Biochemist: The residue that stands out at this site is a phenylalanine on one of the target's helices, the lone aromatic among aliphatic and polar neighbours. The target is a DNA-binding transcriptional regulator of the PadR family, and our starting point is a 75-residue minibinder.

Target sequence: MSNSNLIKGSLQTIILKLLEENEKMYGYEITQKVKELTAGEIKITEGALYPALHKLEAEGLLTTEIQQVDNRVRKYYSLTKDGQKEVSSKLAELQAFVENMQRIINPGLKPELGF

Starting binder: SSNYLSARELFKISKSIAKANGVTITFEGGNNGDDDDDDDDDDDDDDDDDGDYSEEAQLAMPLALAALILMISEN

In silico complex, binder last:
Amino acid sequence: MSNSNLIKGSLQTIILKLLEENEKMYGYEITQKVKELTAGEIKITEGALYPALHKLEAEGLLTTEIQQVDNRVRKYYSLTKDGQKEVSSKLAELQAFVENMQRIINPGLKPELGF
Amino acid sequence: SSNYLSARELFKISKSIAKANGVTITFEGGNNGDDDDDDDDDDDDDDDDDGDYSEEAQLAMPLALAALILMISEN
């Protein structure tokens, strides 16, 4: 009923799904992937991204790994087992919303009381 | 049998809803209008849009999320 829960957790859902598909990613990589997939129409700032990553890590949904790449130290994020379960749960909620929207967008019908 | 919306169709719909309502789809969370929203006149001329969101705008964000999730899955 409340769509606000889908909106409030949306960045977390994006992060979890990206990490489900890509094994591990560092923060800049996450922002660039979203930008690429949407042709720049959706922007995730660092100011929104890192608090969400920290919250997900604190909840036990991701873990971190430090690697040195090209003389740079990068912090990679990966899903934990709990994170994998959480992305499935969040996607189920979203799927229910999408199915309801498909009825609204493509119903071909009006309210139908025989009266 | 083919009432399925593709990721691109969902994204186009979300953009259309957002554009019709003057809303940009972002997941930044940086702009809250709370500071500017302390004026008390909005209740007076409230047109049943809940401040920043119309009912259609509240649909645009979850649709954009769904579209993005599908795009991630495809790539």
């Amino acid at each position: 009923m409340s769509n606000s829960n889908l909106i409030k957790g949306s960045l977390q859902t994006i992060i979890l799904k990206l990490l489900e598909e890509n094994e591990k990613m560092y923060g800049y990589e996450i922002t660039q992937k979203v930008k690429e997939l949407t042709a720049g129409e959706i922007k995730i700032t660092e100011g929104a991204l890192y608090p969400a990553l920290h919250k997900l890590e604190a909840e036990g949904l991701l873990t971190t790994e430090i690697q040195q790449v090209d003389n740079r130290v990068r912090k990679y994020y990966s899903l934990t087992k709990d994170g994998q379960k959480e992305v499935s749960s969040k996607l189920a909620e979203l799927q229910a919303f999408v199915e309801n929207m498909q009825r609204i967008i493509n119903p071909g019908l009006k309210p139908e009381l025989g009266f | 049998s083919s009432n399925y919306l593709s990721a691109r169709e969902l994204f186009k719909i979300s953009k259309s809803i957002a554009k019709a309502n003057g809303v940009t789809i972002t997941f930044e969370g940086g702009n809250n209008g709370d500071d500017d929203d302390d004026d008390d006149d909005d209740d007076d001329d409230d047109d049943d849009d809940d401040g920043d969101y119309s009912e259609e705008a509240q649909l645009a964000m979850p649709l954009a999320l769904a579209a993005l999730i599908l795009m991630i899955s495809e790539n």

How does the binder sit?

Structural biologist: Every structure and binding outcome here is a computer prediction, not a measurement. The binder's second helix lies across that phenylalanine, Phe97, and the target's Ile7, Ile14, Leu37 and Met101. Its first helix reaches target Glu41 and Ile42, and its loop residue Phe27 rests against target Ile14 and Ile42.

Biochemist: The first step mutates the binder with Y4M, K15F, L65Y and I72Y. Does that improve recognition of the target?

Structural biologist: No, predicted recognition worsens, and the complex cannot be placed reliably. In the starting design, Lys15 forms a salt bridge with target Glu41, Leu65 fits against target Ile14 and Leu94, and Ile72 against target Leu18 and Leu37. Tyrosines may crowd those two helical positions, but without a dependable structure that is conjecture.

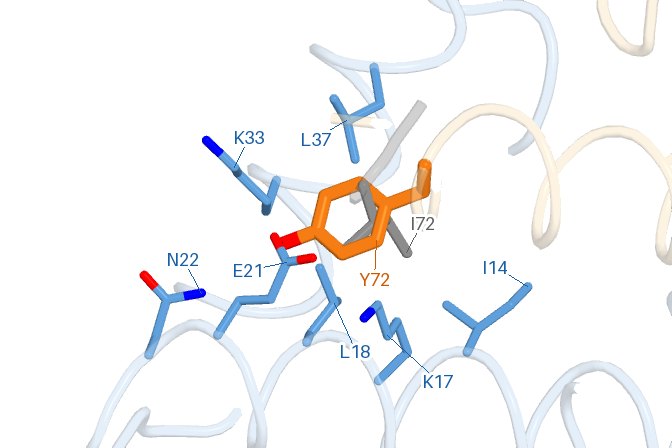
I72Y near target Lys17, Leu18, Glu21 and Leu37, with the old side chain gray, the new one orange and target residues blue. The close-ups each come from a single predicted structure, whose polar contacts are dashed; the text follows the consensus of the predictions, so the two can differ.

Biochemist: What's the likely effect of F27Y, P62G, I72V and N75A?

Structural biologist: Likely no real change in binding, though the binder repositions. Tyr27 hydrogen-bonds to target Ser10, reaches target Leu11 and Ile44, and pairs its backbone with target Thr45. Meanwhile Gly62 gives up proline's contacts with target Leu6 and Ile7, and Val72 no longer reaches target Glu21. Gains and losses may cancel. The starting design remains the incumbent, our best so far.

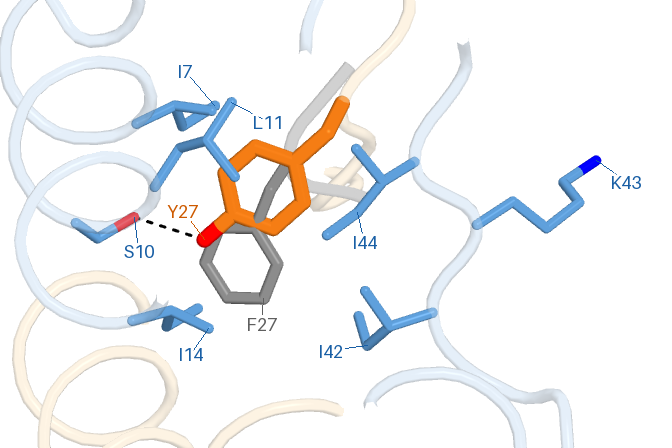
F27Y among target Ser10, Leu11, Ile14, Ile42 and Ile44.

Biochemist: Do A7P and K15I undermine what the incumbent does well?

Structural biologist: No, they are predicted to build on it, and both carry forward. Position 7, in the first helix, stays off the target. Ile15 loses the salt bridge but still leans on target Glu41, while binder Tyr4, Leu5 and Leu10 newly engage target Gln102. Proline can favor the start of a helix and might help seat this end, though the two mutations cannot be separated.

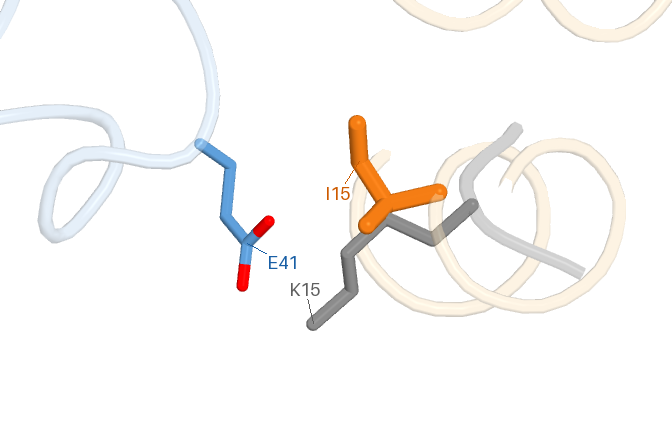
K15I beside target Glu41.

Biochemist: Do Y4T and S73Y sharpen recognition?

Structural biologist: No, recognition is predicted to worsen, with no trustworthy binding arrangement. Binder Tyr4 lies against target Gln102, and Ser73, late in the second helix, hydrogen-bonds to target Lys17. Threonine may be too short for the first role, or tyrosine too large for the second.

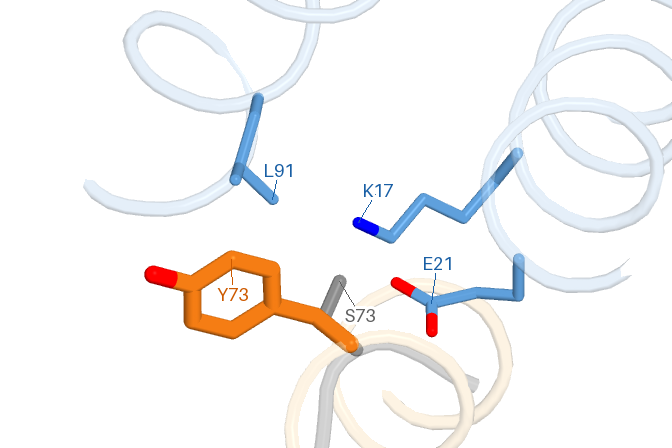
S73Y near target Lys17, Glu21 and Leu91.

Biochemist: What should we expect from S2P, T26V, D45Y and N75Q?

Structural biologist: Likely a gain in binding, so all four join the incumbent. Gln75, at the binder's C-terminus, hydrogen-bonds to target Lys33 and touches target Leu37, where the shorter asparagine holds nothing in the previous design. Val26 keeps threonine's contact with target Lys43, and loop positions 2 and 45 remain unengaged. Glutamine's reach is a plausible contributor, but it is not tested alone.

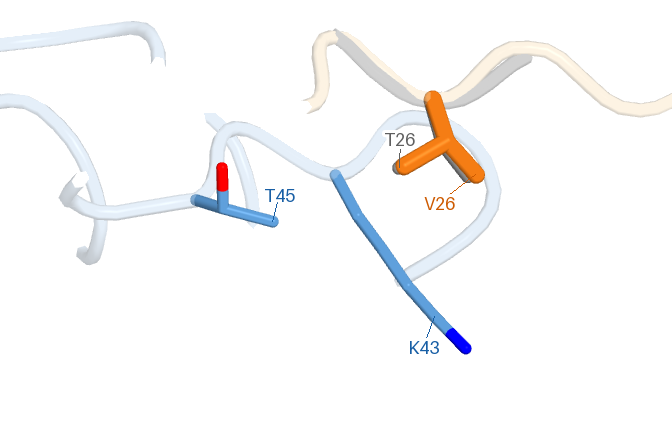
T26V beside target Lys43 and Thr45.

Biochemist: Do Y4L, V26W and F27I erode the incumbent's strengths?

Structural biologist: Yes, the prediction is weaker binding. Leu4 only grazes target Gln102 and loses Leu109. Ile27 keeps the backbone hydrogen bonds that Phe27 now makes to target Lys43 and Thr45, but exchanges target Ile14 for Ile7. Trp26 still meets Lys43, although binder Ile25 loses its backbone bond there. That pairing resembles the edge of a β-sheet, and it seems to fray.

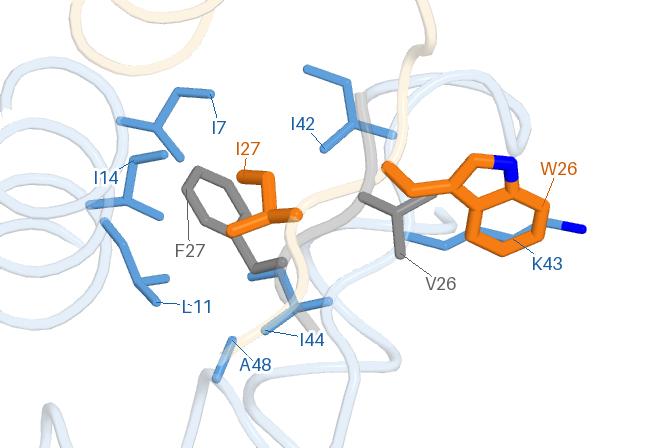
F27I and V26W near target Leu11, Ile14, Ile42, Lys43 and Ile44.

Biochemist: Is the target better recognized with L10V, F11I and I25M?

Structural biologist: No, modelled recognition declines. In the first helix, Phe11 spans target Thr38, Glu41 and Ile42, whereas Ile11 holds none of them. Val10 keeps target Val98 but loses Gln102. Met25 preserves isoleucine's contacts, so I suspect the smaller helix side chains, which appear unable to bridge the gap.

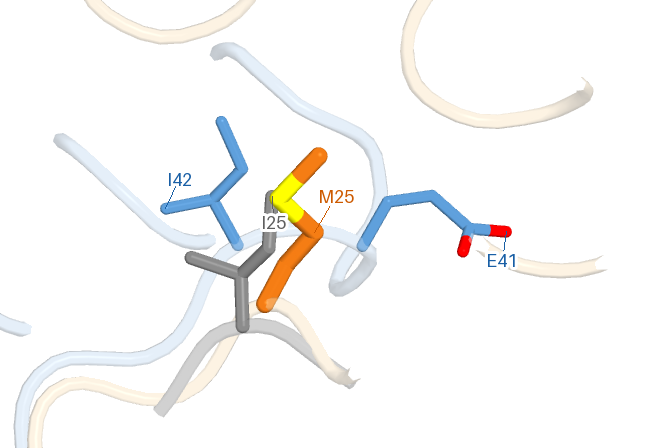
I25M beside target Glu41 and Ile42.

Biochemist: What's the likely effect of E28G, D34L and L63F?

Structural biologist: Likely a loss in binding. On the second helix, Phe63 trades leucine's contact with target Phe97 for Ile105, keeping Val98 and Met101. Loop position 28 skims the target either way, and position 34 stays clear. The ring may fit less well, or glycine may loosen the loop; the contacts don't decide it.

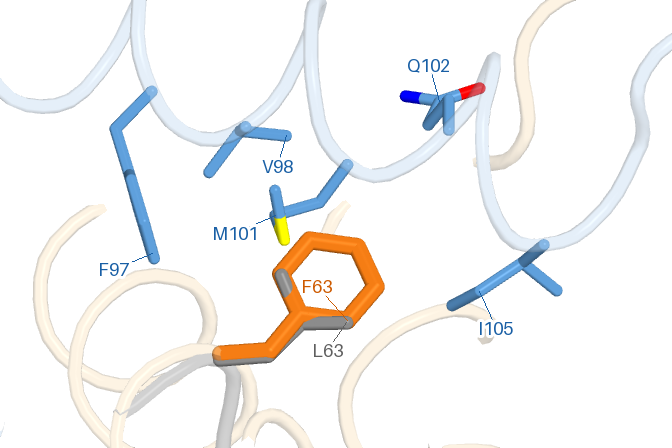
L63F among target Phe97, Val98, Met101 and Ile105.

Biochemist: Do N3W and V26Y undermine the incumbent?

Structural biologist: Yes, they are expected to weaken it. Near the binder's N-terminus, Trp3 meets target Glu112 in place of asparagine's partner, Leu109. Tyr26 stays against target Lys43, but binder Ile25 loses its backbone bond, as it does with Trp26. A β-branched residue such as valine may better support this extended stretch.

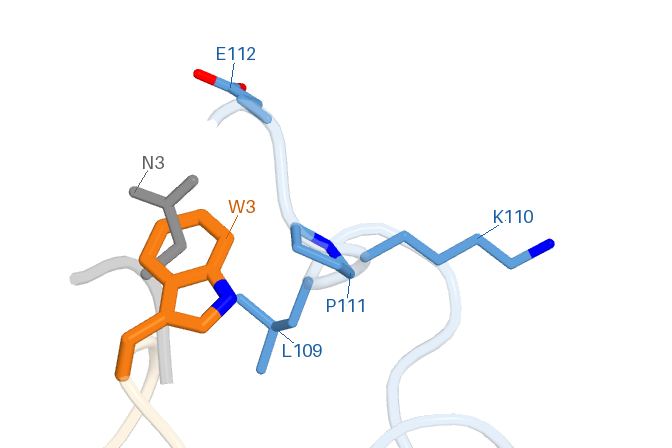
N3W near target Leu109, Pro111 and Glu112, with the old binder overlaid on the new pose.

Biochemist: Do Y4F and I15L confer improved recognition?

Structural biologist: No, predicted recognition is essentially unaffected, and the incumbent stays. Phe4 keeps target Gln102 and Leu109 and adds Glu99, suggesting that the hydroxyl is dispensable. Leu15 touches target Glu41 just as isoleucine does. The backbone bond from binder Ile25 disappears here too, so losing it is not always costly.

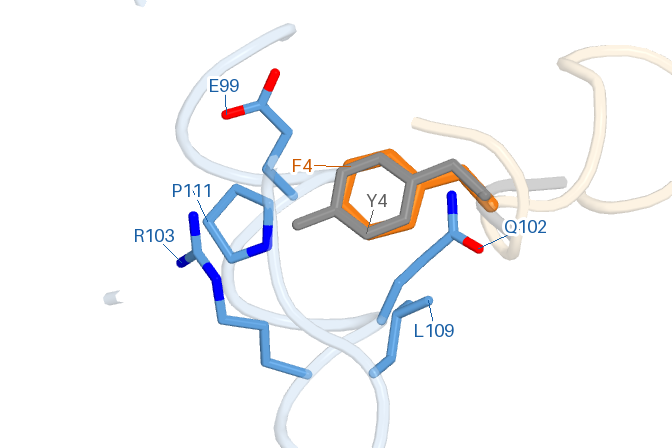
Y4F near target Glu99, Gln102 and Leu109.

Biochemist: What is likely to follow from I15M, D50V and P62A?

Structural biologist: Likely a large gain in binding, and all three carry forward. In the acidic loop, Val50 settles against target Ser4 and Ile7, where aspartate has no lasting contact. Ala62 keeps proline's partners, target Asn3, Leu6 and Phe97, and adds Ile7, while binder Leu59 regains Phe97. Met15 only brushes target Glu41. My inference is that valine covers a greasy patch unsuited to a carboxylate, and that alanine steadies the helix by restoring a backbone hydrogen-bond donor. Neither is tested alone.

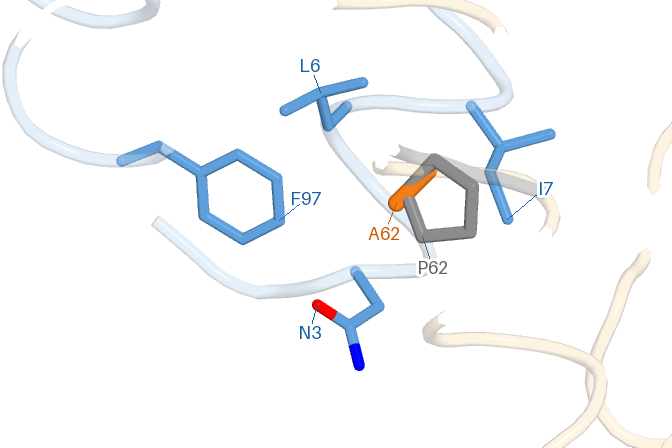
P62A against target Asn3, Leu6, Ile7 and Phe97.

Biochemist: Do Y4F, M15I, E28N and M61I undercut that design?

Structural biologist: No, the variant is predicted to keep pace, without displacing it. Phe4 trades target Leu109 for Glu99, Ile15 restores contact with target Glu41, and Asn28 stays peripheral. Ile61 covers target Ile7 as methionine does. Reverting position 15 at no evident cost suggests that positions 50 and 62 matter more to the preceding gain.

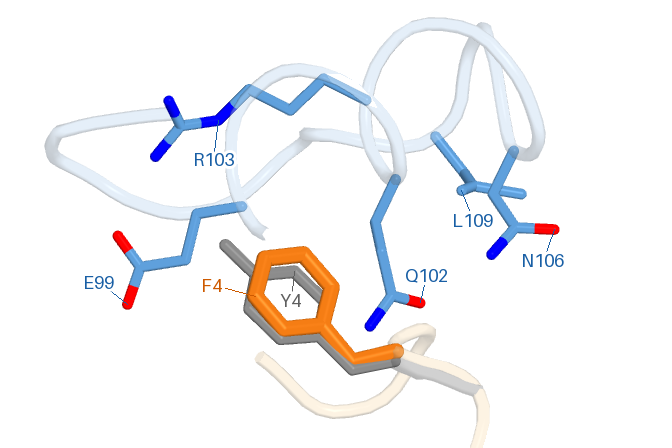
Y4F beside target Glu99, Gln102, Arg103 and Leu109.

Biochemist: Do P2H, Y4F and L68I improve recognition?

Structural biologist: No, predicted recognition falls sharply. His2 stays off the target, and Phe4 retains only target Gln102. On the second helix, Ile68 keeps target Ile14 and Thr38 but swaps Leu37 for Ile42. Binder contacts also lapse at target Lys43 and Ser4. Since Y4F appears in neutral steps, I suspect L68I: branching close to the backbone changes the fit and suits a helix less well. P2H is not excluded.

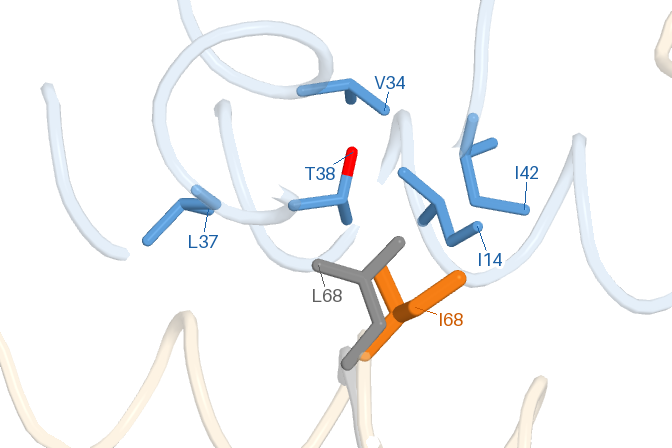
L68I among target Ile14, Leu37, Thr38 and Ile42.

Biochemist: What's the likely effect of Y4F, F27K, A62R and I72L?

Structural biologist: Likely a large loss in binding, with the binder displaced. Lys27 abandons phenylalanine's hydrophobic pocket and its backbone bonds. Arg62 keeps only target Phe97, and binder Val50 leaves target Ser4 and Ile7. The changes at 4 and 72 look milder, with Leu72 trading target Glu21 for Leu37. Long, charged side chains probably suit neither the pocket nor the snug space that alanine fills.

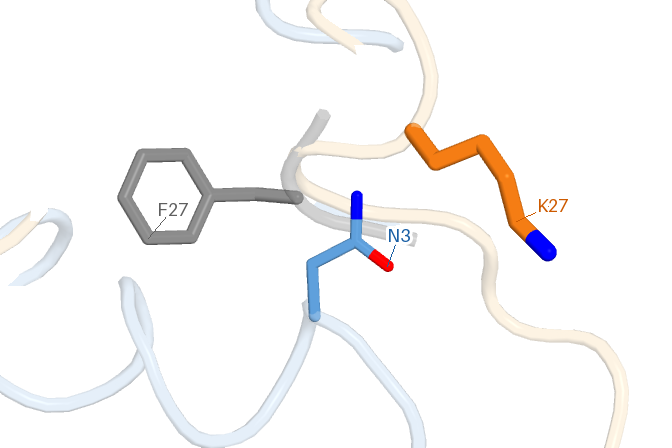
F27K with target Asn3 drawn and the old binder overlaid on the new pose.

Biochemist: Do K19V, F27D, D49Y and L63I undermine the incumbent?

Structural biologist: Yes, severely, according to the prediction. Asp27 leaves the pocket and merely grazes target Thr45. Val19 forfeits the salt bridge that Lys19 makes from the first helix to target Glu41. Tyr49 picks up target Ile7 and Ile63 adds Phe97, evidently without compensating. Either charge at 27 empties the pocket, consistent with the cost of burying an ion among aliphatic side chains.

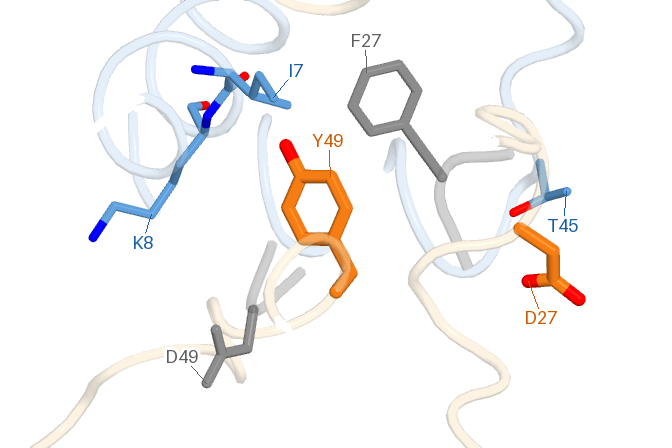
F27D and D49Y with target Ile7, Lys8 and Thr45, the old binder overlaid on the new pose.

Biochemist: Does recognition benefit from L5G, V26K, A66I and I69T?

Structural biologist: No, computed recognition worsens. Gly5 loses leucine's backbone hydrogen bond to target Gln102, and Thr69 gives up target Thr13 and Ile14. Lys26 stays beside target Lys43, bringing like charges together. Ile66 reaches more of the target than alanine, including Leu6 and Val98, yet binder Ala62 loses Phe97 and Leu70 loses Val98. Extra bulk at 66 may push its neighbours away.

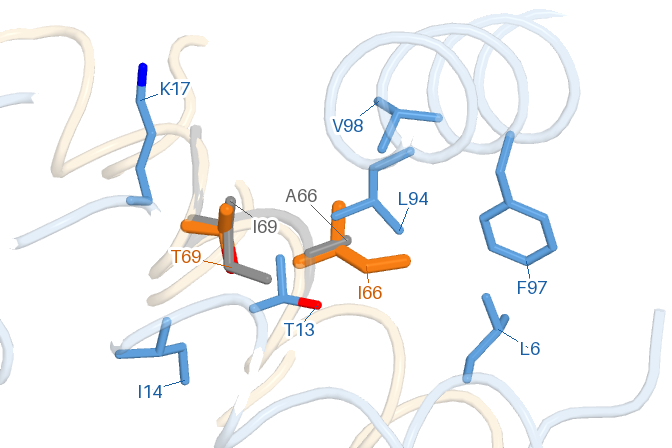
I69T and A66I near target Thr13, Ile14, Leu94, Phe97 and Val98.

Biochemist: What would you expect of K19R and N21R?

Structural biologist: Likely no real change in binding, so neither is kept. Arg19 preserves the salt bridge to target Glu41, and position 21, also in the first helix, remains unengaged. Either positive side chain seems to serve at 19.

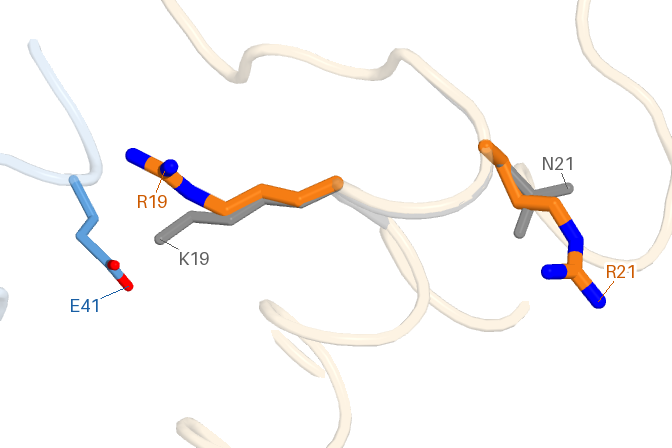
K19R and N21R with target Glu41.

Biochemist: Do S14M, K19R and G29A compromise the incumbent?

Structural biologist: No, predicted binding stays about level, and the incumbent stands. Met14 makes no more contact than serine, and Arg19 again pairs with target Glu41. In the loop, Ala29 rests on target Gly47, which glycine only skims, while binder Leu59 and Ala66 lose target Phe97. These shifts may offset each other.

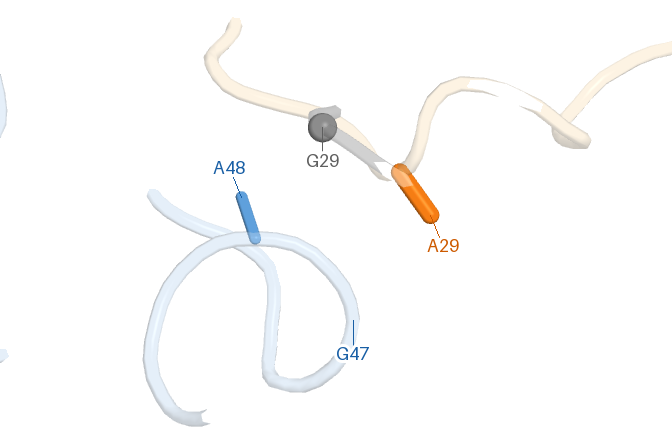
G29A beside target Gly47 and Ala48.

Biochemist: Which design comes out best overall?

Structural biologist: The one from step 11, with a confidently modelled interface and far better predicted binding than the start. It carries S2P, A7P, K15M, T26V, D45Y, D50V, P62A and N75Q.

Final binder: SPNYLSPRELFKISMSIAKANGVTIVFEGGNNGDDDDDDDDDDDYDDDDVGDYSEEAQLAMALALAALILMISEQ

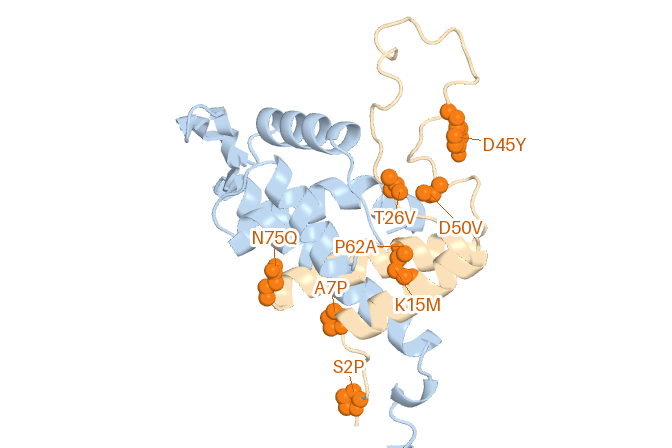
The final complex, target pale blue and binder pale orange, with side chains that differ from the start as orange spheres.

Biochemist: So what does this target want from a binder?

Structural biologist: The predictions favor a closely fitted hydrophobic face on the second helix: leucines at 59 and 63 by target Met101, small alanines at 62 and 66 over target Phe97, and aliphatic side chains at 65, 68, 69 and 72 along the target's first helix and Leu37. They favor an aromatic at 27 in the pocket of target Leu11, Ile14, Ile42 and Ile44, with the neighbouring backbone paired to target Lys43 and Thr45, and valine at 50 over target Ile7.

Around that core, they favor aromatics at 4 and 11, a positive charge at 19 for target Glu41, and Ser73 and Gln75 hydrogen-bonding to target Lys17 and Lys33. They disfavor charge at 27 or 62, large aromatics at 26, tyrosines along the second helix, isoleucine at 68, and smaller side chains at 10, 11 or 69. Every step combines mutations, so these preferences are inferences about positions, not isolated effects.